# Antibody replacements against a SnoaL-like protein

The target is a bacterial SnoaL-like domain-containing protein. Its site combines alanine-rich helical surface with neighbouring loops and strands, and includes several acidic residues.

Target sequence: MTERSEASVETLKAITAAFNAHDLDAIMEFFAEDCSLDMPRGPEPWGQRLTGKDAVRAGLATRFAGLPDVHYGEDRHWVSGDLGVSEWLLTGTRADGEKVCVRGCDHWEFRGGEVIRKDSYWKIVEPAT

Starting antibody Fv: VH: QVQLQESGPGLVKPSETLSLTCTVSGFSFDTFFDHWVRQAPGKGLEWLGVIASNGSTYYNTPFTSRLTISVDTSKNQFSLKLSSVTAADTAVYYCARGPNVYRLHWGQGTLVTVSS VL: EIVLTQSPDFQSVTPKEKVTITCRASQSVYFVLHWYQQKPDQSPKLLIKHTSKLESGIPSRFSGSGSGTDFTLTINSLEAEDAATYYCQQVNIKNNTFGQGTKLEIK

In silico complex, binder last:
């Protein structure tokens, strides 16, 4: 078991590295069994909430399937106690060839060095007029 | 059982284009990443680039002007074209595919010699 | 660009010996580092993923450790068939880097 620490910028950078490797096993090592993920899209004001490690893994797998080349670049991170924020530029290509390029952020909550909540937000990018 | 096999000319003249094809069988995932890696005689492994199943490509920086990787999902094949080759491009060329970028099934490798 | 530097470049070893190979990254790769084995005239074979997790079918005499920039592959009681070249690797969707390799030969 890797050494756990409280929320830190180093931990957030390690999580980003695992996301950019599309490495679901590595990503889920950071998450507690009772974790949750709020997807940036969904029918609720918070998007779509996925509860538990299995549901979170399945939701992240869907992201990688929909954007097989997704990458989180230009990342910046801040922490305060058990709370963290990651900002990034998300790039990728949809199945129909449409390019995605959007700024977004994640709000993180930790407990004992494990992620108990990931809350994701995307900027809405509208066509130029 | 997943199998990859490289095919193409083993000898290429300087300044010409090196062209290889990798044929994949037994792979059942719709999302995949196709890599080319080479190894000059007596040297280490050098990653050339990757194409994702959706056609997106990423090339190692020294090769961005000379390298083209493409995929034909209907034939279960992907290809490498490396233009303007020199003797420095002599190497064993490996193709590889996996459902993510690190858990790869590798081909056997094919030696390509660049010589006049 | 991340450079991975292995040490040693080559080593003569005796069966049953404990062998240690190191890999140093020019910047942190956190725990996302893998180890490959390549025997002569063969394609590379994944040994260890994510610093320390053995790939399925790999003997337990292989182990990995480290974090950040400094990583180690250990073979506890070398077997003759372990004579090979070993590579560390860092990879994500946009880039892939191998160390220069460490060749092990049986004495």
């Amino acid at each position: 078991m890797t050494e756990r620490s409280e929320a830190s910028v180093e931990t957030l950078k390690a999580i980003t590295a695992a996301f950019n490797a599309h490495d679901l096993d590595a990503i889920m090592e950071f998450f507690a069994e009772d974790c949750s993920l709020d997807m940036p899209r969904g029918p609720e004001p918070w998007g779509q909430r996925l509860t538990g490690k299995d549901a979170v893994r399945a939701g992240l797998a869907t992201r990688f399937a929909g954007l097989p080349d997704v990458h989180y670049g230009e990342d910046r991170h801040w922490v305060s106690g058990d709370l963290g924020v990651s900002e990034w530029l998300l790039t990728g290509t949809r199945a129909d060839g449409e390019k995605v390029c959007v700024r977004g952020c994640d709000h993180w909550e930790f407990r004992g060095g494990e992620v108990i909540r990931k809350d994701s937000y995307w900027k809405i990018v509208e066509p130029a007029t | 059982q997943v199998q990859l096999q490289e095919s193409g000319p083993g000898l290429v003249k300087p300044s010409e284009t090196l062209s290889l094809t990798c044929t994949v069988s037994g792979f059942s995932f719709d999302t995949f990443f196709d890599h080319w890696v080479r190894q000059a005689p007596g040297k280490g492994l050098e990653w050339l680039g990757v194409i994702a199943s959706n056609g997106s490509t990423y090339y190692n920086t020294p090769f961005t002007s000379r390298l083209t990787i493409s995929v034909d999902t209907s034939k279960n094949q992907f290809s490498l074209k490396l233009s303007s080759v020199t003797a420095a491009d002599t190497a064993v060329y490996y193709c590889a595919r996996g459902p993510n970028v690190y858990r790869l099934h590798w081909g056997q490798g094919t030696l390509v010699t660049v010589s006049s | 660009e991340i450079v991975l530097t292995q040490s040693p470049d080559f080593q003569s070893v005796t069966p049953k010996e404990k062998v240690t190979i190191t890999c140093r990254a020019s910047q942190s790769v956190y725990f996302v580092l893998h180890w490959y084995q390549q025997k002569p005239d063969q394609s590379p074979k994944l040994l260890i993923k994510h610093t320390s997790k053995l790939e399925s079918g790999i003997p337990s005499r292989f182990s990995g450790s480290g974090s950040g920039t400094d990583f180690t592959l250990t073979i506890n009681s070398l077997e003759a068939e372990d004579a090979a070249t070993y590579y560390c690797q860092q990879v994500n969707i946009k880039n892939n880097t191998f160390g220069q390799g460490t060749k092990l030969e049986i004495k």

Every structure and every shift in binding described here comes from computation, not measurement. Numbering runs sequentially along each chain. Each design is made from the parent, the best design so far, and its replacements are kept only if it scores above that parent.

## Design 1

Problem: Heavy-chain Tyr58 hydrogen-bonds to target Asp69, and light-chain Val32 rests on target Ala17. What happens with Tyr58Phe and Val32Ile?

Solution: The design scores above the parent and succeeds it. Phe58 loses the hydrogen bond and only grazes Asp69, while Ile32 stays on Ala17. Isoleucine may fit this nonpolar patch better, though neither replacement is tested alone.

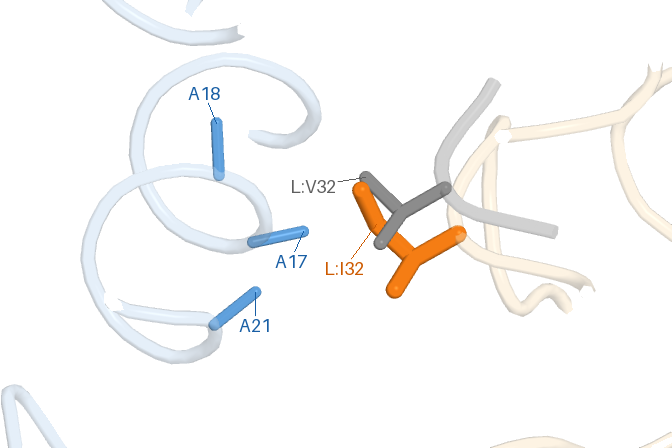
Light-chain Val32Ile, old side chain gray and new orange, beside target Ala17, Ala18 and Ala21 in blue. In every panel, a dashed line is a polar contact in that particular model; a bond that most other predictions lack is treated as absent in the text.

## Design 2

Problem: Heavy-chain Phe33 lies against target Pro68, and light-chain Tyr30 against target Lys13 and Ala14. How do Phe33Ser and Tyr30Trp fare?

Solution: Together they score below the parent. Trp30 also reaches target Glu10 and Ala17, but Ser33 makes no lasting contact. Losing the ring against proline probably outweighs any gain.

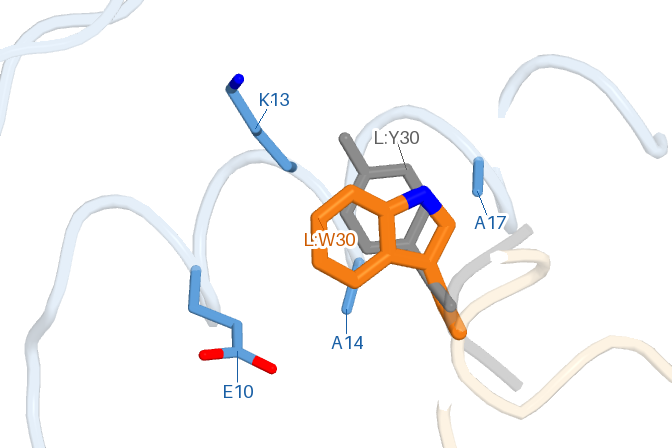
Light-chain Tyr30Trp with target Glu10, Lys13, Ala14 and Ala17.

## Design 3

Problem: Light-chain Lys94 lies against target His71. What does Lys94Leu do?

Solution: It scores far below the parent. Leu94 leaves His71 and merely brushes target Pro68. This partly polar spot seems to suit lysine's flexible reach or its charge.

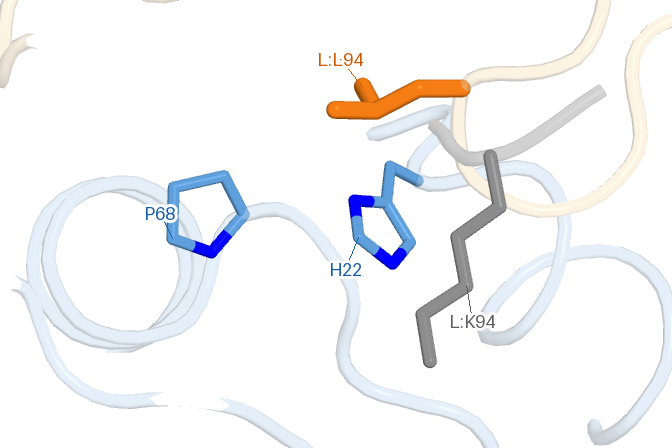
Light-chain Lys94Leu near target His22 and Pro68, with the old binder overlaid on the new pose.

## Design 4

Problem: Heavy-chain Thr31 touches target Pro68, and light-chain Asn92 touches target Asn20. Where do Thr31Glu and Asn92Gln place the design?

Solution: It scores below the parent. Glu31 moves to target Ala65, and Gln92 only skims target Asn20 and Ala21. Heavy-chain Phe33 loses target Pro68, and light-chain Ile93 loses target Asp69, so the longer side chains may nudge the antibody off that loop.

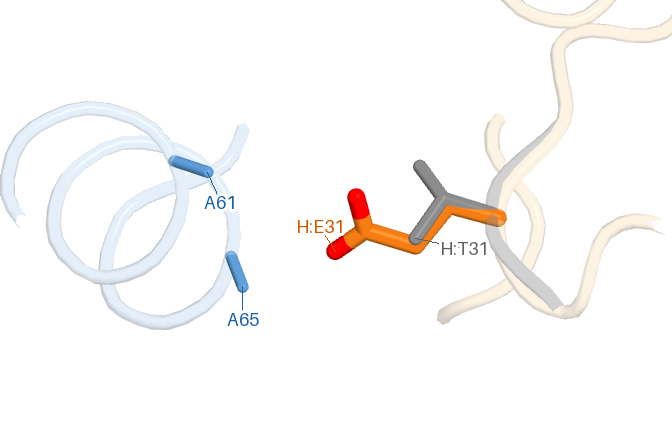
Heavy-chain Thr31Glu near target Ala61 and Ala65, with the old binder overlaid on the new pose.

## Design 5

Problem: Light-chain Ile93 shares a backbone hydrogen bond with target Asn20 and contacts target Asp69 and His71. What follows from Ile93Arg?

Solution: The result scores far below the parent. No reliable pose emerges, so contacts cannot explain it. Despite the nearby aspartate, a long, charged side chain may fit poorly here.

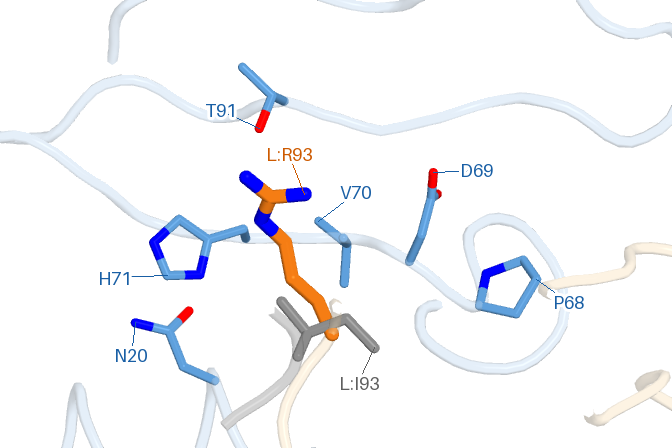
Light-chain Ile93Arg with target residues including Asn20, Asp69 and His71.

## Design 6

Problem: Light-chain Ile32 sits on target Ala17. How does Ile32Pro compare?

Solution: Proline scores below the parent. It has no stable target contact, and light-chain Tyr30 and Phe31 both lose target Ala14, although Phe31 gains target Ala17 and Ala21. Proline's short reach and constrained backbone probably rearrange the loop's packing.

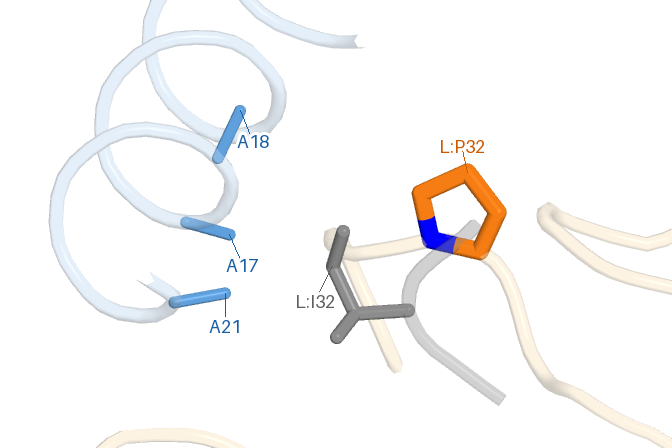
Light-chain Ile32Pro with target Ala17, Ala18 and Ala21.

## Design 7

Problem: Heavy-chain Phe33 rests on target Pro68. What is the effect of Phe33Tyr?

Solution: Scoring above the parent, this design takes its place. Tyr33 keeps Pro68, touches target His22, and hydrogen-bonds to both His22 and the Pro68 backbone. The added hydroxyl likely explains the gain, finding polar partners without sacrificing the ring's packing.

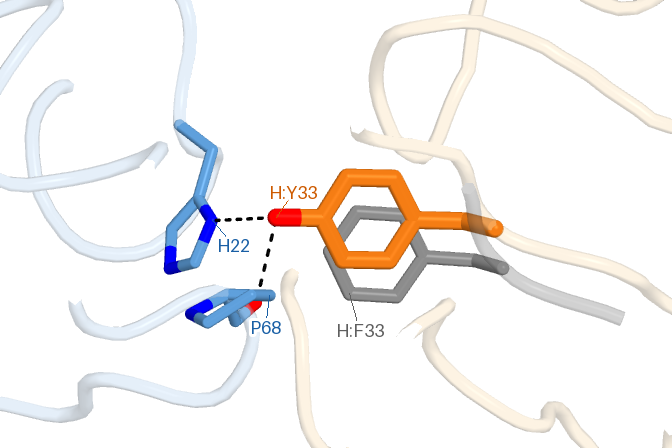
Heavy-chain Phe33Tyr with target His22 and Pro68.

## Design 8

Problem: Heavy-chain Ser53 grazes target Pro68. Light-chain Tyr30 covers target Glu10, Lys13, Ala14 and Ala17, and light-chain Ile32 covers target Ala17 and Ala18. What do Ser53Tyr, Tyr30Phe and Ile32His yield?

Solution: The trio scores far below the parent. Phe30 and His32 retain the packing, and Tyr53 and His32 hydrogen-bond to the target backbone at Ala65 and Ala18, respectively. However, heavy-chain Asn54 loses its bonds to target Asp69 and Thr93, which may matter more than the new ones.

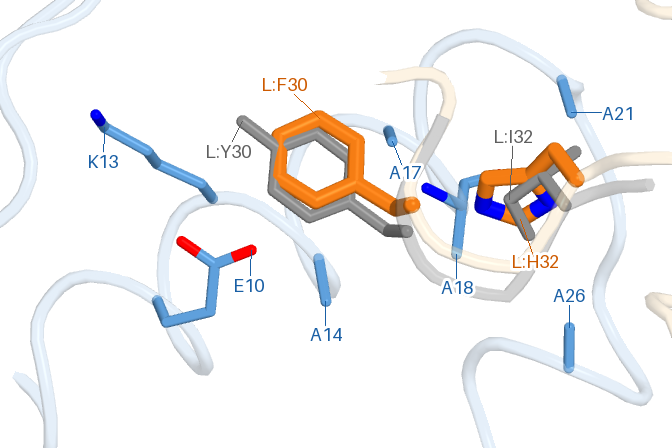
Light-chain Tyr30Phe and Ile32His with target residues including Lys13, Ala14, Ala17 and Ala18.

## Design 9

Problem: In the heavy chain, Thr57 has no lasting target contact, Val101 touches target Ala21, and Tyr102 hydrogen-bonds to target Asp23. How do Thr57Ala, Val101Leu and Tyr102Arg fare?

Solution: They score far above the parent, and all three carry forward. Ala57 remains off the target, Leu101 keeps Ala21, and Arg102 forms salt bridges with target Asp23 and Asp25. Matching this acidic pair with a positive charge is a plausible reason, but the replacements are not separated.

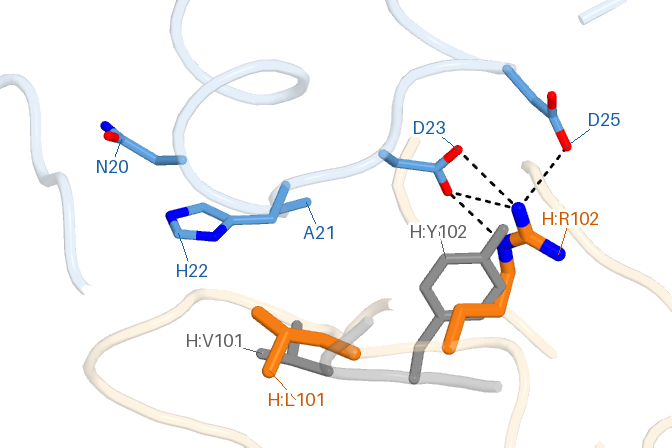
Heavy-chain Tyr102Arg and Val101Leu with target residues including Ala21, Asp23 and Asp25.

## Design 10

Problem: Heavy-chain Tyr33 bonds to target His22 and Pro68. Light-chain Phe31 contacts target Ala14, Ala26 and Phe30, and light-chain Lys94 contacts target His71. What comes of Tyr33Phe, Phe31Leu and Lys94Tyr?

Solution: This combination scores far below the parent, with a pose too uncertain to interpret. Removing the hydroxyl gained in design 7 probably contributes.

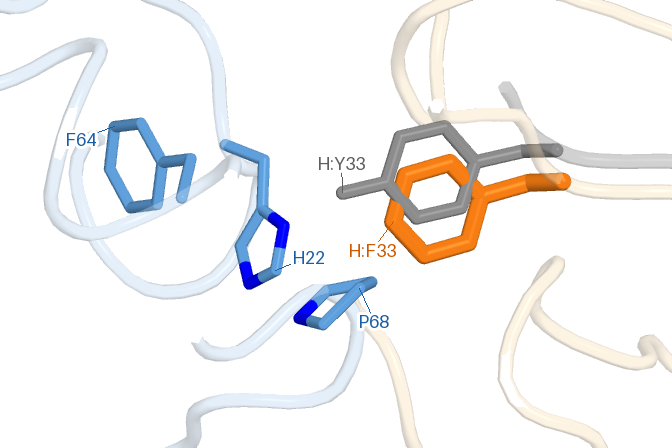
Heavy-chain Tyr33Phe with target His22, Phe64 and Pro68.

## Design 11

Problem: Heavy-chain Ser56 hydrogen-bonds to target Asp69, while light-chain Ser52 brushes target Met1. How do Ser56Phe and Ser52Lys compare?

Solution: The pair scores below the parent. Phe56 touches Asp69 without bonding, and Lys52 finds no steady partner. The carboxylate likely prefers a hydroxyl to a nonpolar ring.

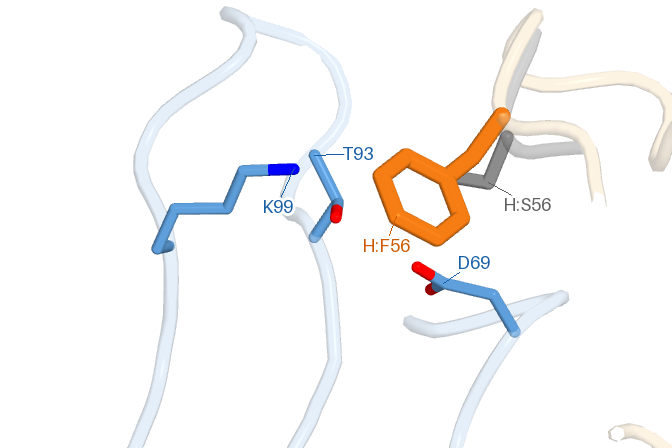
Heavy-chain Ser56Phe with target Asp69, Thr93 and Lys99.

## Design 12

Problem: Heavy-chain Phe58 now rests on target Asp69. Light-chain Phe31 meets target Ala14, Ala26 and Phe30, and light-chain Ile32 meets target Ala17 and Ala18. What happens with Phe58His, Phe31Arg and Ile32Met?

Solution: The design scores far below the parent. His58 loses contact, Arg31 only grazes target Glu3, and Met32 shifts to target Ala18, Asp23 and Ala26. Trading a ring for a charge at the hydrophobic patch is one likely cost.

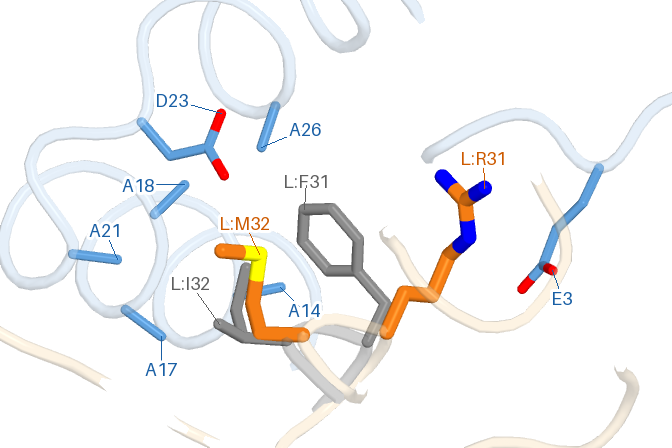
Light-chain Ile32Met and Phe31Arg with target residues including Glu3, Ala14, Ala18 and Ala26.

## Design 13

Problem: Light-chain Ser52 skims target Met1, and light-chain Lys94 touches target His71. What do Ser52Tyr and Lys94Tyr do?

Solution: They score far below the parent. Tyr52 has no stable contact and Tyr94 keeps His71, so contacts explain little. Alongside design 3, this suggests that lysine's charge or flexibility matters, though Tyr52 may share the blame.

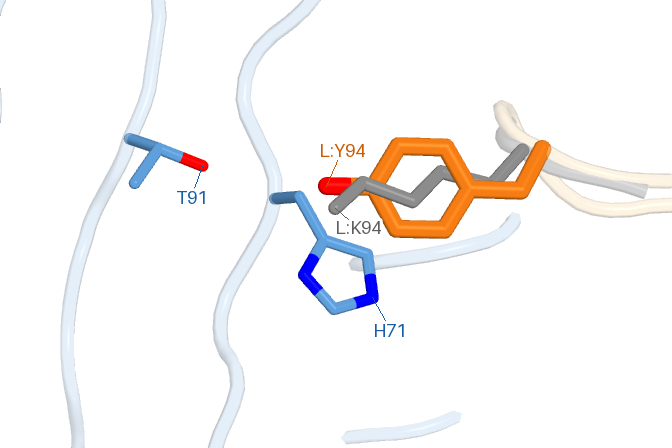
Light-chain Lys94Tyr with target His71 and Thr91.

## Design 14

Problem: Heavy-chain Asn54 touches target Pro68 and hydrogen-bonds to target Asp69 and the Thr93 backbone. Light-chain Lys53 forms a salt bridge with target Glu29. Where do Asn54Met and Lys53Tyr lead?

Solution: The result scores far below the parent. Its pose is unreliable, but methionine cannot donate asparagine's hydrogen bonds and tyrosine lacks lysine's charge, so either could be responsible.

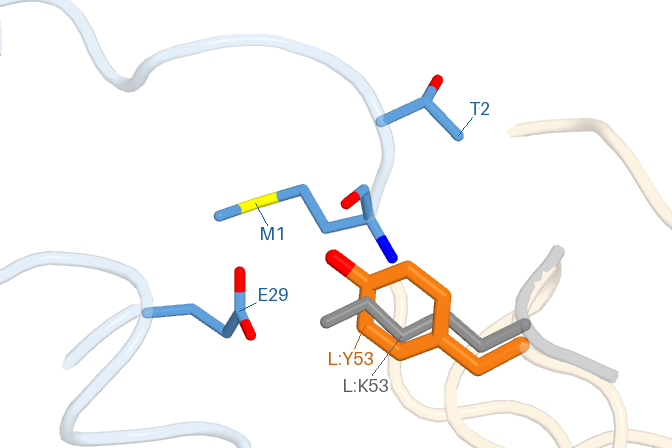
Light-chain Lys53Tyr, overlaid on the parent's pose, with target Met1, Thr2 and Glu29.

## What this target wants

The best overall is design 9: VH: QVQLQESGPGLVKPSETLSLTCTVSGFSFDTFYDHWVRQAPGKGLEWLGVIASNGSAFYNTPFTSRLTISVDTSKNQFSLKLSSVTAADTAVYYCARGPNLRRLHWGQGTLVTVSS VL: EIVLTQSPDFQSVTPKEKVTITCRASQSVYFILHWYQQKPDQSPKLLIKHTSKLESGIPSRFSGSGSGTDFTLTINSLEAEDAATYYCQQVNIKNNTFGQGTKLEIK

It scores far above the start and carries heavy-chain Phe33Tyr, Thr57Ala, Tyr58Phe, Val101Leu and Tyr102Arg, plus light-chain Val32Ile.

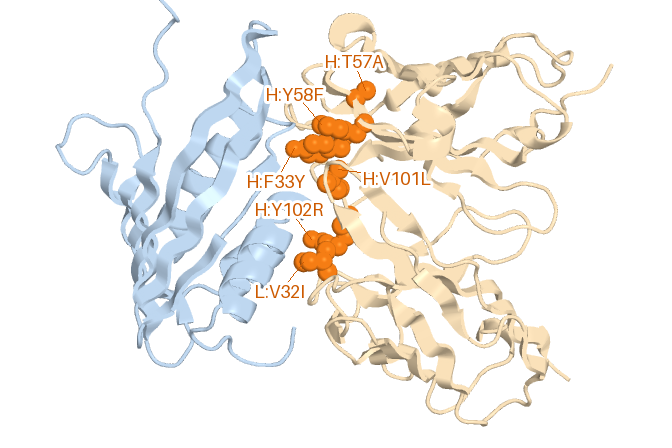
The final complex, target pale blue and antibody pale orange, with side chains that differ from the start as orange spheres.

In the heavy chain, the predictions favor Tyr33, whose ring and hydroxyl engage target Pro68 and His22. They also favor the small hydrogen-bond donors Asn54 and Ser56 beside target Asp69, and positive Arg102 at target Asp23 and Asp25.

In the light chain, they favor hydrophobic Phe31 and Ile32 on the target's helical alanines, Ile93 and Lys94 by target His71, and Lys53 opposite target Glu29. Only heavy-chain position 33 and light-chain positions 32, 93 and 94 are tested singly, so the other preferences are less certain.

The predictions disfavor arginine in place of hydrophobic contacts, proline at light-chain position 32, loss of light-chain Lys94, and bulkier substitutes for the small polar residues facing target Pro68 and Asp69.